Target, a PAAR repeat-containing protein from Mangrovibacter: MIRQRVIRLGDKLSRGGSVTQASGALFGGIPVVLAGDQALCAIHGPTVVTEGYPGWIMNGRLVAVEQCHTQCGCSLISSLADAGVC

Starting minibinder: SELIKLIKEISGGNLYIAMNIMMQANEPNFDEKQFIKDMTRALEYAGLDSKEAKEKIKEFVKLAKELRKSGKSISEAEVMKAMQ

Here is the predicted structure of the unmutated complex.
């Protein structure tokens, strides 16, 4: 059972801001975010996504999903809340 | 199609894995060696790794290469239907 939806370019951080880089393959026309991709936190400024789901790997990197964190401590919010991967 | 059948078999009914396979195979810069390495790690994490799965991944890569040479891509709708 997949519990967390995938994070894509432009998805929000919990304290404001958004993911600004997405190095993964397209889903619904929008690239998915990998651990190591850049984000901009409204509070902390430039930051990076540091986590991903170990069961979903692209280009040697984990694909970020809901509740994954940035280096500054924000969690990621998926725009796919109603129509997630599963 | 044979590609869709392989996606279903490799994924073991796991939609997350099936979509990952389709999404990467449809990318214009598909890296076959990296994909095999990554998929093996993902299947190991999911408890779905086996000699049979590894052989099917290699077969999938071979057939996906032929599909890309013809200018075609794997249909998301067909994958979703097969996984129901």
């Amino acid at each position: 059972m997949i519990r967390q939806r995938v994070i894509r370019l432009g998805d929000k951080l919990s304290r404001g801001g958004s993911v600004t880089q997405a190095s993964g393959a397209l889903f619904g026309g929008i690239p998915v975010v990998l651990a190591g991709d850049q984000a901009l936190c409204a509070i902390h400024g430039p930051t990076v996504v540091t986590e991903g789901y170990p069961g979903w790997i692209m280009n040697g990197r984990l694909v970020a999903v809901e509740q994954c964190h940035t280096q500054c401590g924000c969690s990621l919010i998926s725009s796919l809340a109603d129509a997630g991967v599963c | 199609s044979e590609l869709i059948k392989l996606i279903k078999e490799i994924s073991g009914g796991n939609l997350y894995i099936a979509m990952n396979i389709m999404m990467q195979a449809n990318e214009p810069n598909f890296d076959e060696k990296q994909f095999i390495k990554d998929m093996t790690r993902a299947l190991e994490y999911a408890g779905l790794d086996s000699k049979e799965a590894k052989e099917k991944i290699k077969e999938f890569v071979k057939l996906a290469k032929e599909l890309r040479k013809s200018g075609k891509s794997i249909s998301e709708a067909e994958v979703m239907k097969a996984m129901q």

All structures and binding outcomes described here are computed rather than measured.

## Variant 1: L15M+D38T

After L15M+D38T, predicted affinity is about level with that of the starting design, which remains the reference, the best design so far. Binder Leu15, in helix 2, rests against target Cys86, whereas Met15 has no stable partner. In helix 3, binder Asp38 contacts target Ile57 and hydrogen-bonds to the backbone of Asn59 and Gly60. Thr38 gives up these bonds but touches target Gly55 and Ile57. The binder shifts, rearranging the contacts of its Tyr16, which may offset the losses.

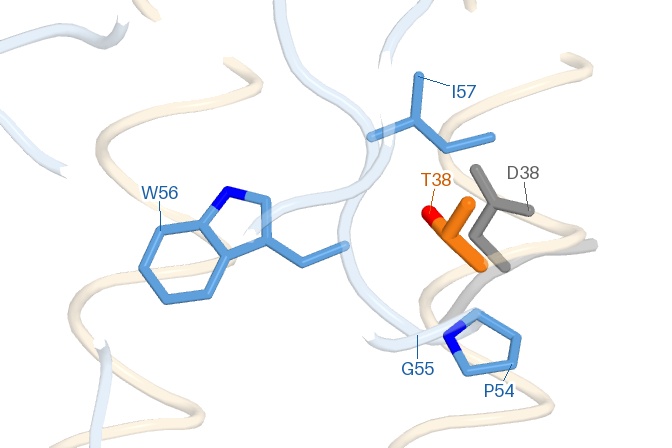
D38T near target Pro54, Gly55, Trp56 and Ile57, with the old binder superposed on the new pose (old side chain gray, new orange, target residues blue). Dashes in these pictures mark polar contacts in a single prediction; the description keeps to bonds found in a majority of the models.

## Variant 2: L15Y+D38M

The L15Y+D38M variant looks like a large step backward in predicted binding. It cannot be placed reliably on the target, so its contacts are unknown. Methionine cannot reproduce the hydrogen bonds of binder Asp38, but their loss is tolerated with threonine, so added bulk at either edited position may matter more.

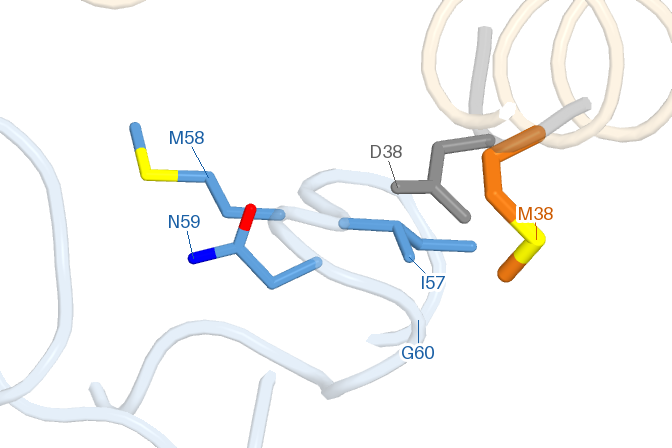
D38M superposed on the reference pose, beside target Ile57, Met58, Asn59 and Gly60.

## Variant 3: D38L+Y45R

D38L+Y45R is expected to lower affinity sharply, and no dependable binding mode emerges. In the reference, binder Tyr45 in helix 3 lies against target Tyr53, Pro54 and Gly55. A flexible, charged arginine may cover this loop poorly, while Leu38 would offer only hydrocarbon to the polar target backbone. Either edit could be responsible.

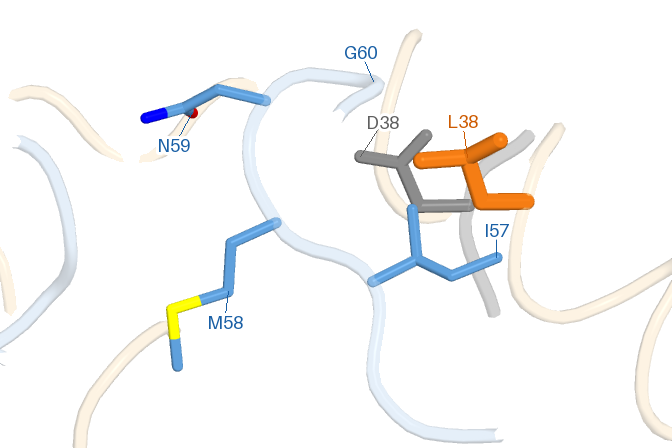
D38L overlaid on the reference pose, with target Ile57 through Gly60.

## Variant 4: Y16K+R41K

With Y16K+R41K in place, the binder roughly matches the reference in predicted affinity, and the edits are not kept. Binder Tyr16 contacts target Ile2, Tyr53 and Trp56 and hydrogen-bonds to the Gln4 backbone. Lys16 loses that bond and the Ile2 contact, but retains both target aromatics and reaches Cys86. Its long chain and positive charge plausibly suit those rings. Binder Lys41 preserves the contact of Arg41 with target Ile57.

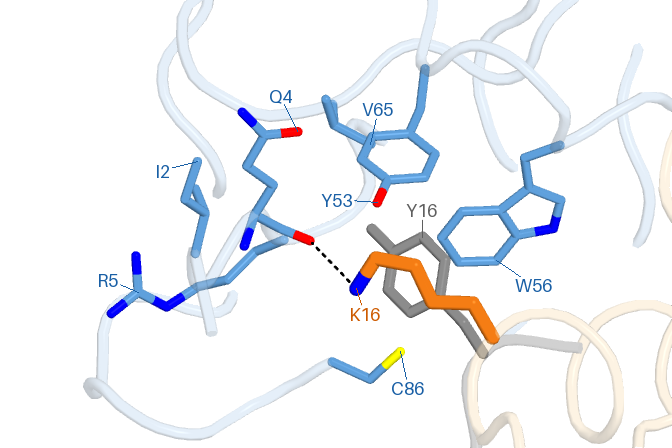
Y16K among target Ile2, Gln4, Tyr53, Trp56 and Cys86.

## Variant 5: Y16W+R41M

The main finding for Y16W+R41M is a greatly weakened modelled interaction. Binder Trp16 touches target Gln4, Arg5, Tyr53 and Trp56 but lacks the backbone hydrogen bond. Binder Met41 still meets target Ile57, while binder Tyr45 loses target Tyr53. The larger ring may disturb the fit, although removal of the charge at position 41 could also contribute.

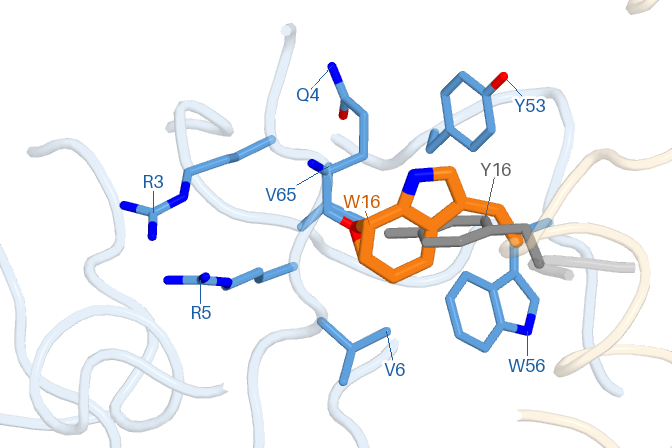
Y16W beside target Gln4, Arg5, Tyr53 and Trp56.

## Variant 6: Q34M+Y45Q

The net result of Q34M+Y45Q is much poorer predicted binding, with no reliable placement on the target. In the reference, binder Gln34 contacts target Asn59, and binder Tyr45 covers target Tyr53 through Gly55. A second setback on removing Tyr45 suggests that its ring matters, though neither variant isolates it.

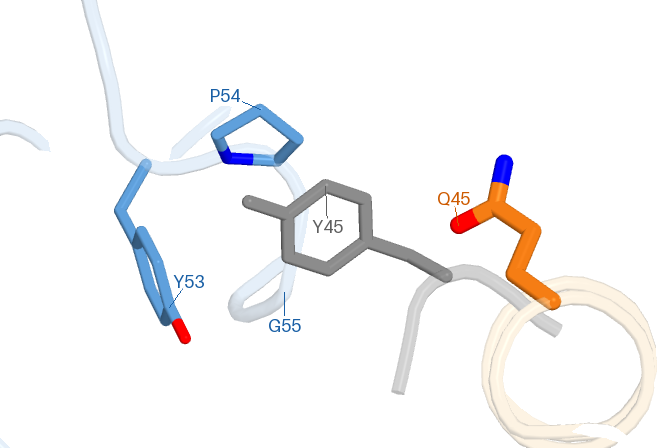
Y45Q superposed on the reference pose, next to target Tyr53, Pro54 and Gly55.

## Variant 7: Y16F+M19F

After Y16F+M19F, the binder is predicted to lose affinity relative to the reference. Binder Phe16 keeps target Ile2, Tyr53 and Trp56 as neighbors but has no hydroxyl to bond with the Gln4 backbone. Binder Phe19 retains the contact of Met19 with target Phe27 and adds Trp56. The loss may reflect the missing polar tip at position 16 or a poorer fit of the rigid ring at 19.

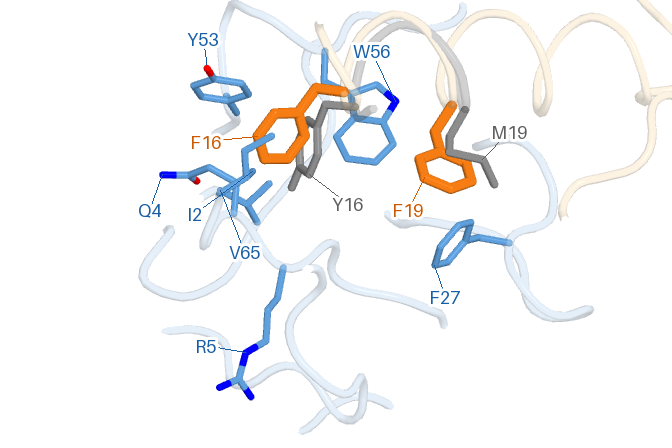
Y16F+M19F with target Ile2, Gln4, Phe27, Tyr53 and Trp56.

## Variant 8: Y16L+Q34N

Y16L+Q34N appears to be a major setback for computed binding, and the geometry of the complex is uncertain. Binder Leu16 lacks the reach and polar end that tyrosine and lysine bring to target Tyr53 and Trp56, which may explain the result. Shortening binder Gln34 could also withdraw it from target Asn59.

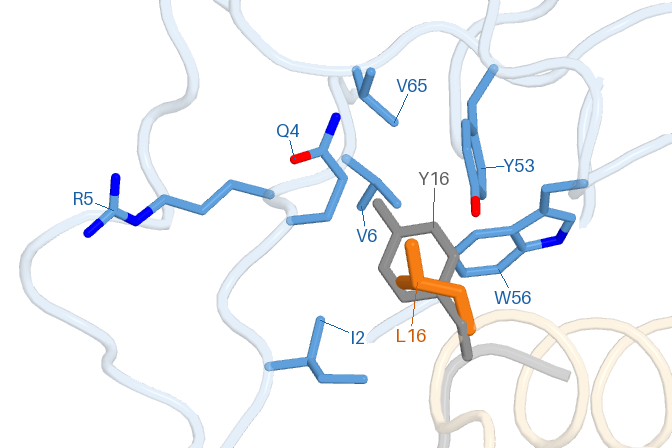
Y16L near target Ile2, Gln4, Tyr53 and Trp56.

## Variant 9: M39L+E55K

M39L+E55K is expected to raise affinity, and this variant becomes the reference. Neither binder position 39, in helix 3, nor 55, in helix 4, contacts the target stably before or after editing. Elsewhere, binder Asn20 gains contact with target Met58, and binder Glu76 in helix 5 with target Phe27. An indirect adjustment of the helices is plausible, but the contacts do not reveal which edit is responsible.

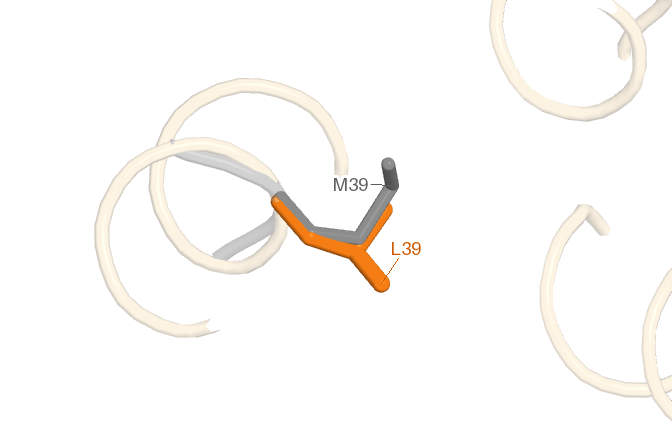
M39L in the binder, with no target residue near enough to be shown.

## Variant 10: M23F+Q24E

With M23F+Q24E in place, the binder falls far below the new reference in predicted affinity and has no well-defined placement. Binder Met23 nestles among target Ala25, Phe27, Val32, Trp56 and Met58, a hydrophobic patch that may accept a flexible chain more readily than a ring. Binder Gln24 hydrogen-bonds to the target Ile57 backbone and touches Met58, where a negative charge could also be costly.

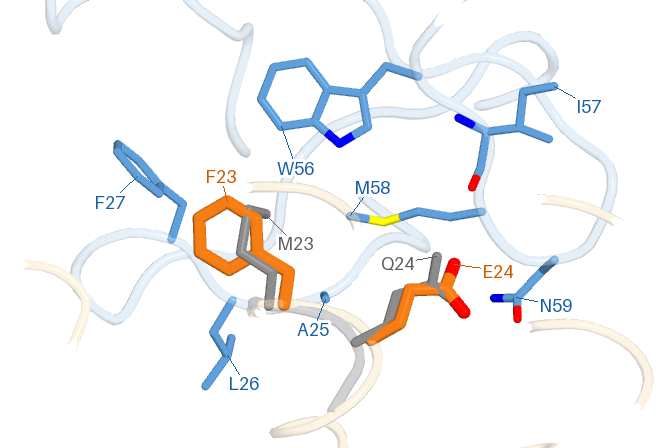
M23F+Q24E overlaid on the reference pose, among target Ala25, Phe27, Trp56, Ile57 and Met58.

## Variant 11: N20M+D38N

The key prediction for N20M+D38N is a much weaker interaction. Binder Asn20 hydrogen-bonds to target Trp56 and the Ile57 backbone, whereas Met20 only leans on Trp56. Binder Asn38 loses the bonds to target Asn59 and Gly60 and merely grazes Gly55 and Ile57. The binder shifts, and its Tyr16 leaves target Trp56. Losing both sets of polar contacts together may be more than the interface can absorb.

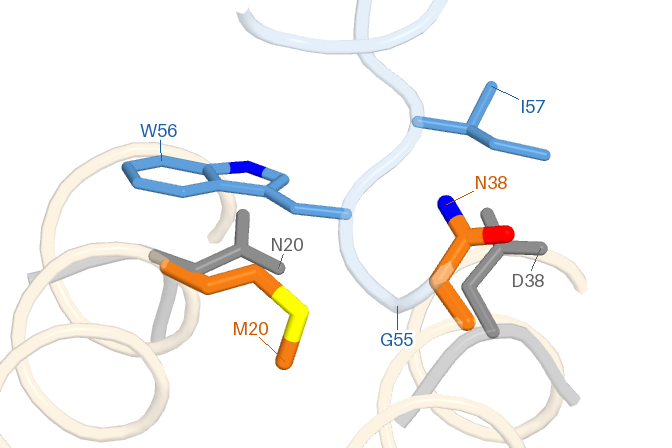
N20M+D38N near target Gly55, Trp56 and Ile57, with the old binder superposed on the new pose.

## Variant 12: Q34Y+E76L

Overall, Q34Y+E76L gives far poorer computed binding. Binder Tyr34 loses the contact with target Asn59, while binder Leu76 stays against target Phe27. The hydrogen bond from binder Asn20 to target Trp56 disappears, as does the contact of binder Tyr45 with target Tyr53. These changes do not clearly account for so large a drop.

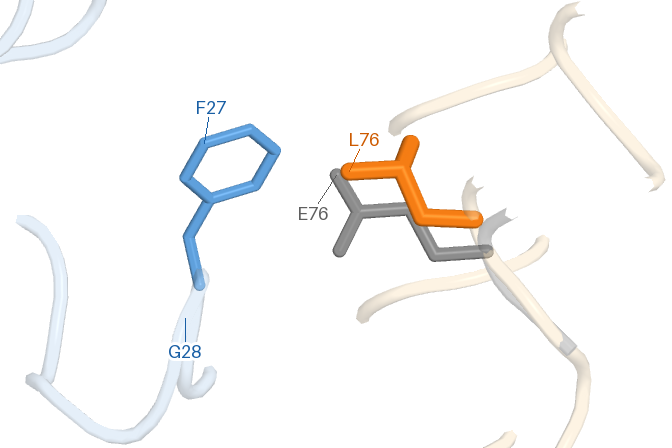
E76L beside target Phe27 and Gly28.

## Variant 13: Y16F+Q24H

After Y16F+Q24H, the binder shows a large predicted loss in affinity. Binder Phe16 again lacks the bond to the target Gln4 backbone. Binder His24 preserves the contacts of glutamine with target Ile57 and Met58, but nearby binder Asn20 loses its hydrogen bonds to target Trp56 and Ile57. The missing hydroxyl and a disturbance around position 20 may compound each other.

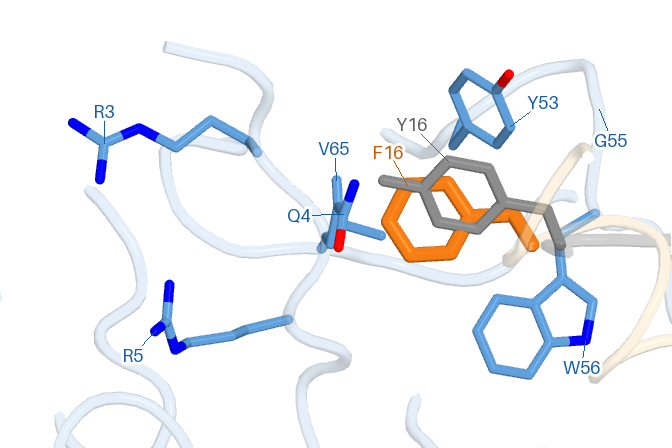
Y16F among target Gln4, Tyr53, Trp56 and Val65.

## Variant 14: N20M+Q34T

N20M+Q34T looks about neutral for predicted binding and is not carried forward. Binder Met20 again touches only target Trp56, binder Thr34 just brushes target Asn59, and binder Gln24 loses its bond to target Ile57. Compensation may come from a new hydrogen bond between the binder Tyr16 backbone and target Trp56, and from binder Met22 reaching target Phe27. Since Met20 is tolerated here, the loss in variant 11 probably involves D38N, alone or in combination.

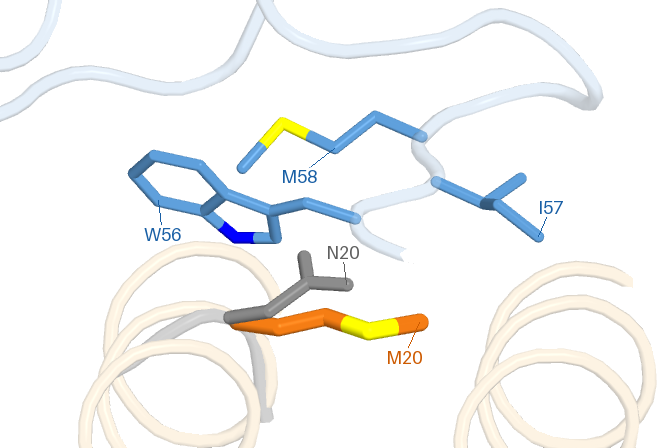
N20M next to target Trp56, Ile57 and Met58.

## Variant 15: L15F+S73R

L15F+S73R is expected to increase affinity, and both edits join M39L+E55K in the reference. Binder Leu15 contacts target Ile2, whereas Phe15 lies against target Arg3, a residue well suited to pairing with an aromatic face. Binder loop position 73 has no stable target contact as serine or arginine. In the adjacent helix 5, however, Glu76 gains a hydrogen bond to the target Gly28 backbone and binder Met80 reaches target Phe27. Either edit or both may supply the gain.

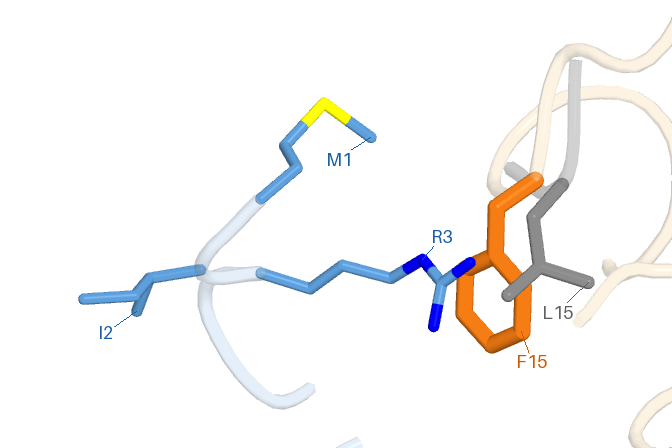
L15F beside target Met1, Ile2 and Arg3.

## Variant 16: N20Y+M23Y

With N20Y+M23Y in place, the binder is predicted to underperform the reference by a wide margin. Of the hydrophobic target patch around binder Met23, Tyr23 retains only Phe27. Binder Tyr20 contacts target Ala25, Trp56 and Met58, but the binder shifts, and its positions 20 and 24 both lose their bonds to the target Ile57 backbone. The paired rings seem too bulky for the original fit.

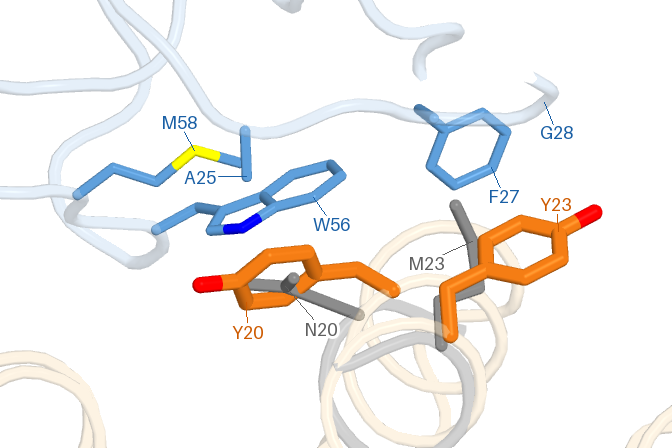
N20Y+M23Y near target Ala25, Phe27, Trp56 and Met58, with the old binder superposed on the new pose.

## Variant 17: E27L+E76A

The central result for E27L+E76A is a severely weakened predicted interaction. Leu27, in a binder loop, keeps the contact of Glu27 with target Ala25 but loses its hydrogen bond to the Leu26 backbone. Binder Ala76 reaches neither target Phe27 nor Gly28, and binder Met80 also leaves that phenylalanine. The glutamates may secure this stretch of target backbone in a way that nonpolar side chains cannot.

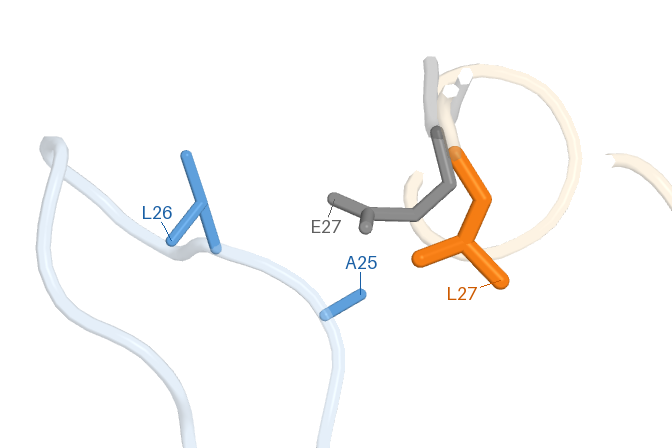
E27L next to target Ala25 and Leu26.

## Variant 18: E76K+M83A

On balance, E76K+M83A gives poorer modelled binding, and the reference stands. Binder Lys76 still contacts target Phe27 but loses the Gly28 backbone bond, and binder Met80 again disengages from target Phe27. Binder position 83 only skims target Arg3 with either side chain, so E76K is the likelier cause, though it is not tested alone.

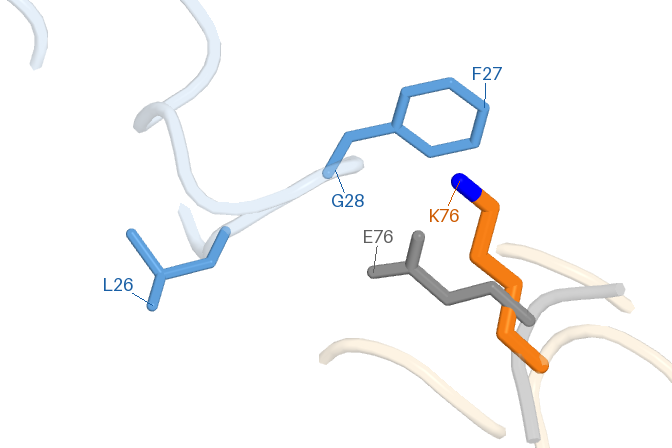
E76K beside target Leu26, Phe27 and Gly28.

## Final design

The best design overall is variant 15, which carries L15F+M39L+E55K+S73R. It is predicted to bind far better than the starting design, with a confidently modelled interface.

Final sequence: SELIKLIKEISGGNFYIAMNIMMQANEPNFDEKQFIKDLTRALEYAGLDSKEAKKKIKEFVKLAKELRKSGKRISEAEVMKAMQ

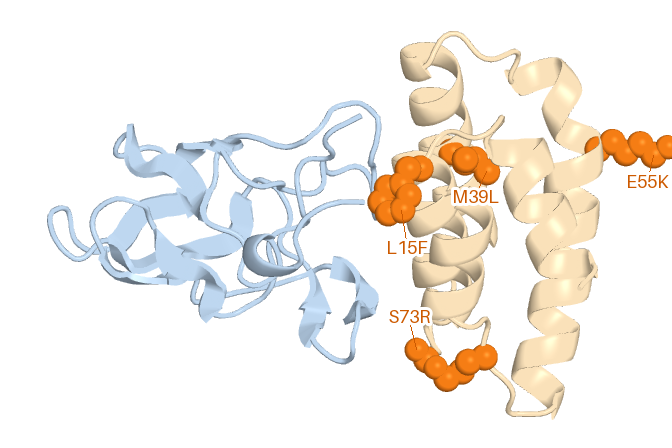
The final complex, with the target pale blue, the binder pale orange and side chains that differ from the start as orange spheres.

## What the predictions favor

Because all edits come in pairs, preferences at single positions are inferences. The predictions favor a binder that covers target Phe27, Tyr53, Trp56 and Met58 while hydrogen-bonding to the surrounding backbone. In binder helix 2, this means a flexible, hydrophobic Met23, with Met19 alongside, and a long side chain with a polar end at position 16, where tyrosine serves and lysine is tolerated. Aromatic rings appear to suit binder position 15, against target Arg3, and binder position 45, against target Tyr53 through Gly55.

The favored polar contacts join binder Asn20 and Gln24 to the backbone of target Ile57, binder Glu27 to that of Leu26, binder Asp38 to that of Asn59 and Gly60, and binder Glu76 to that of Gly28. Not all are indispensable, since Met20 and Thr38 each occur in a neutral variant. Binder Leu39, Lys55 and Arg73 accompany the predicted gains without stably touching the target, so positions outside the interface also merit attention.

The predictions disfavor binders with rings at position 23, with leucine, phenylalanine or tryptophan at 16, or with methionine, leucine or asparagine at 38, as well as those that give up Gln24, Glu27, Tyr45 or Glu76.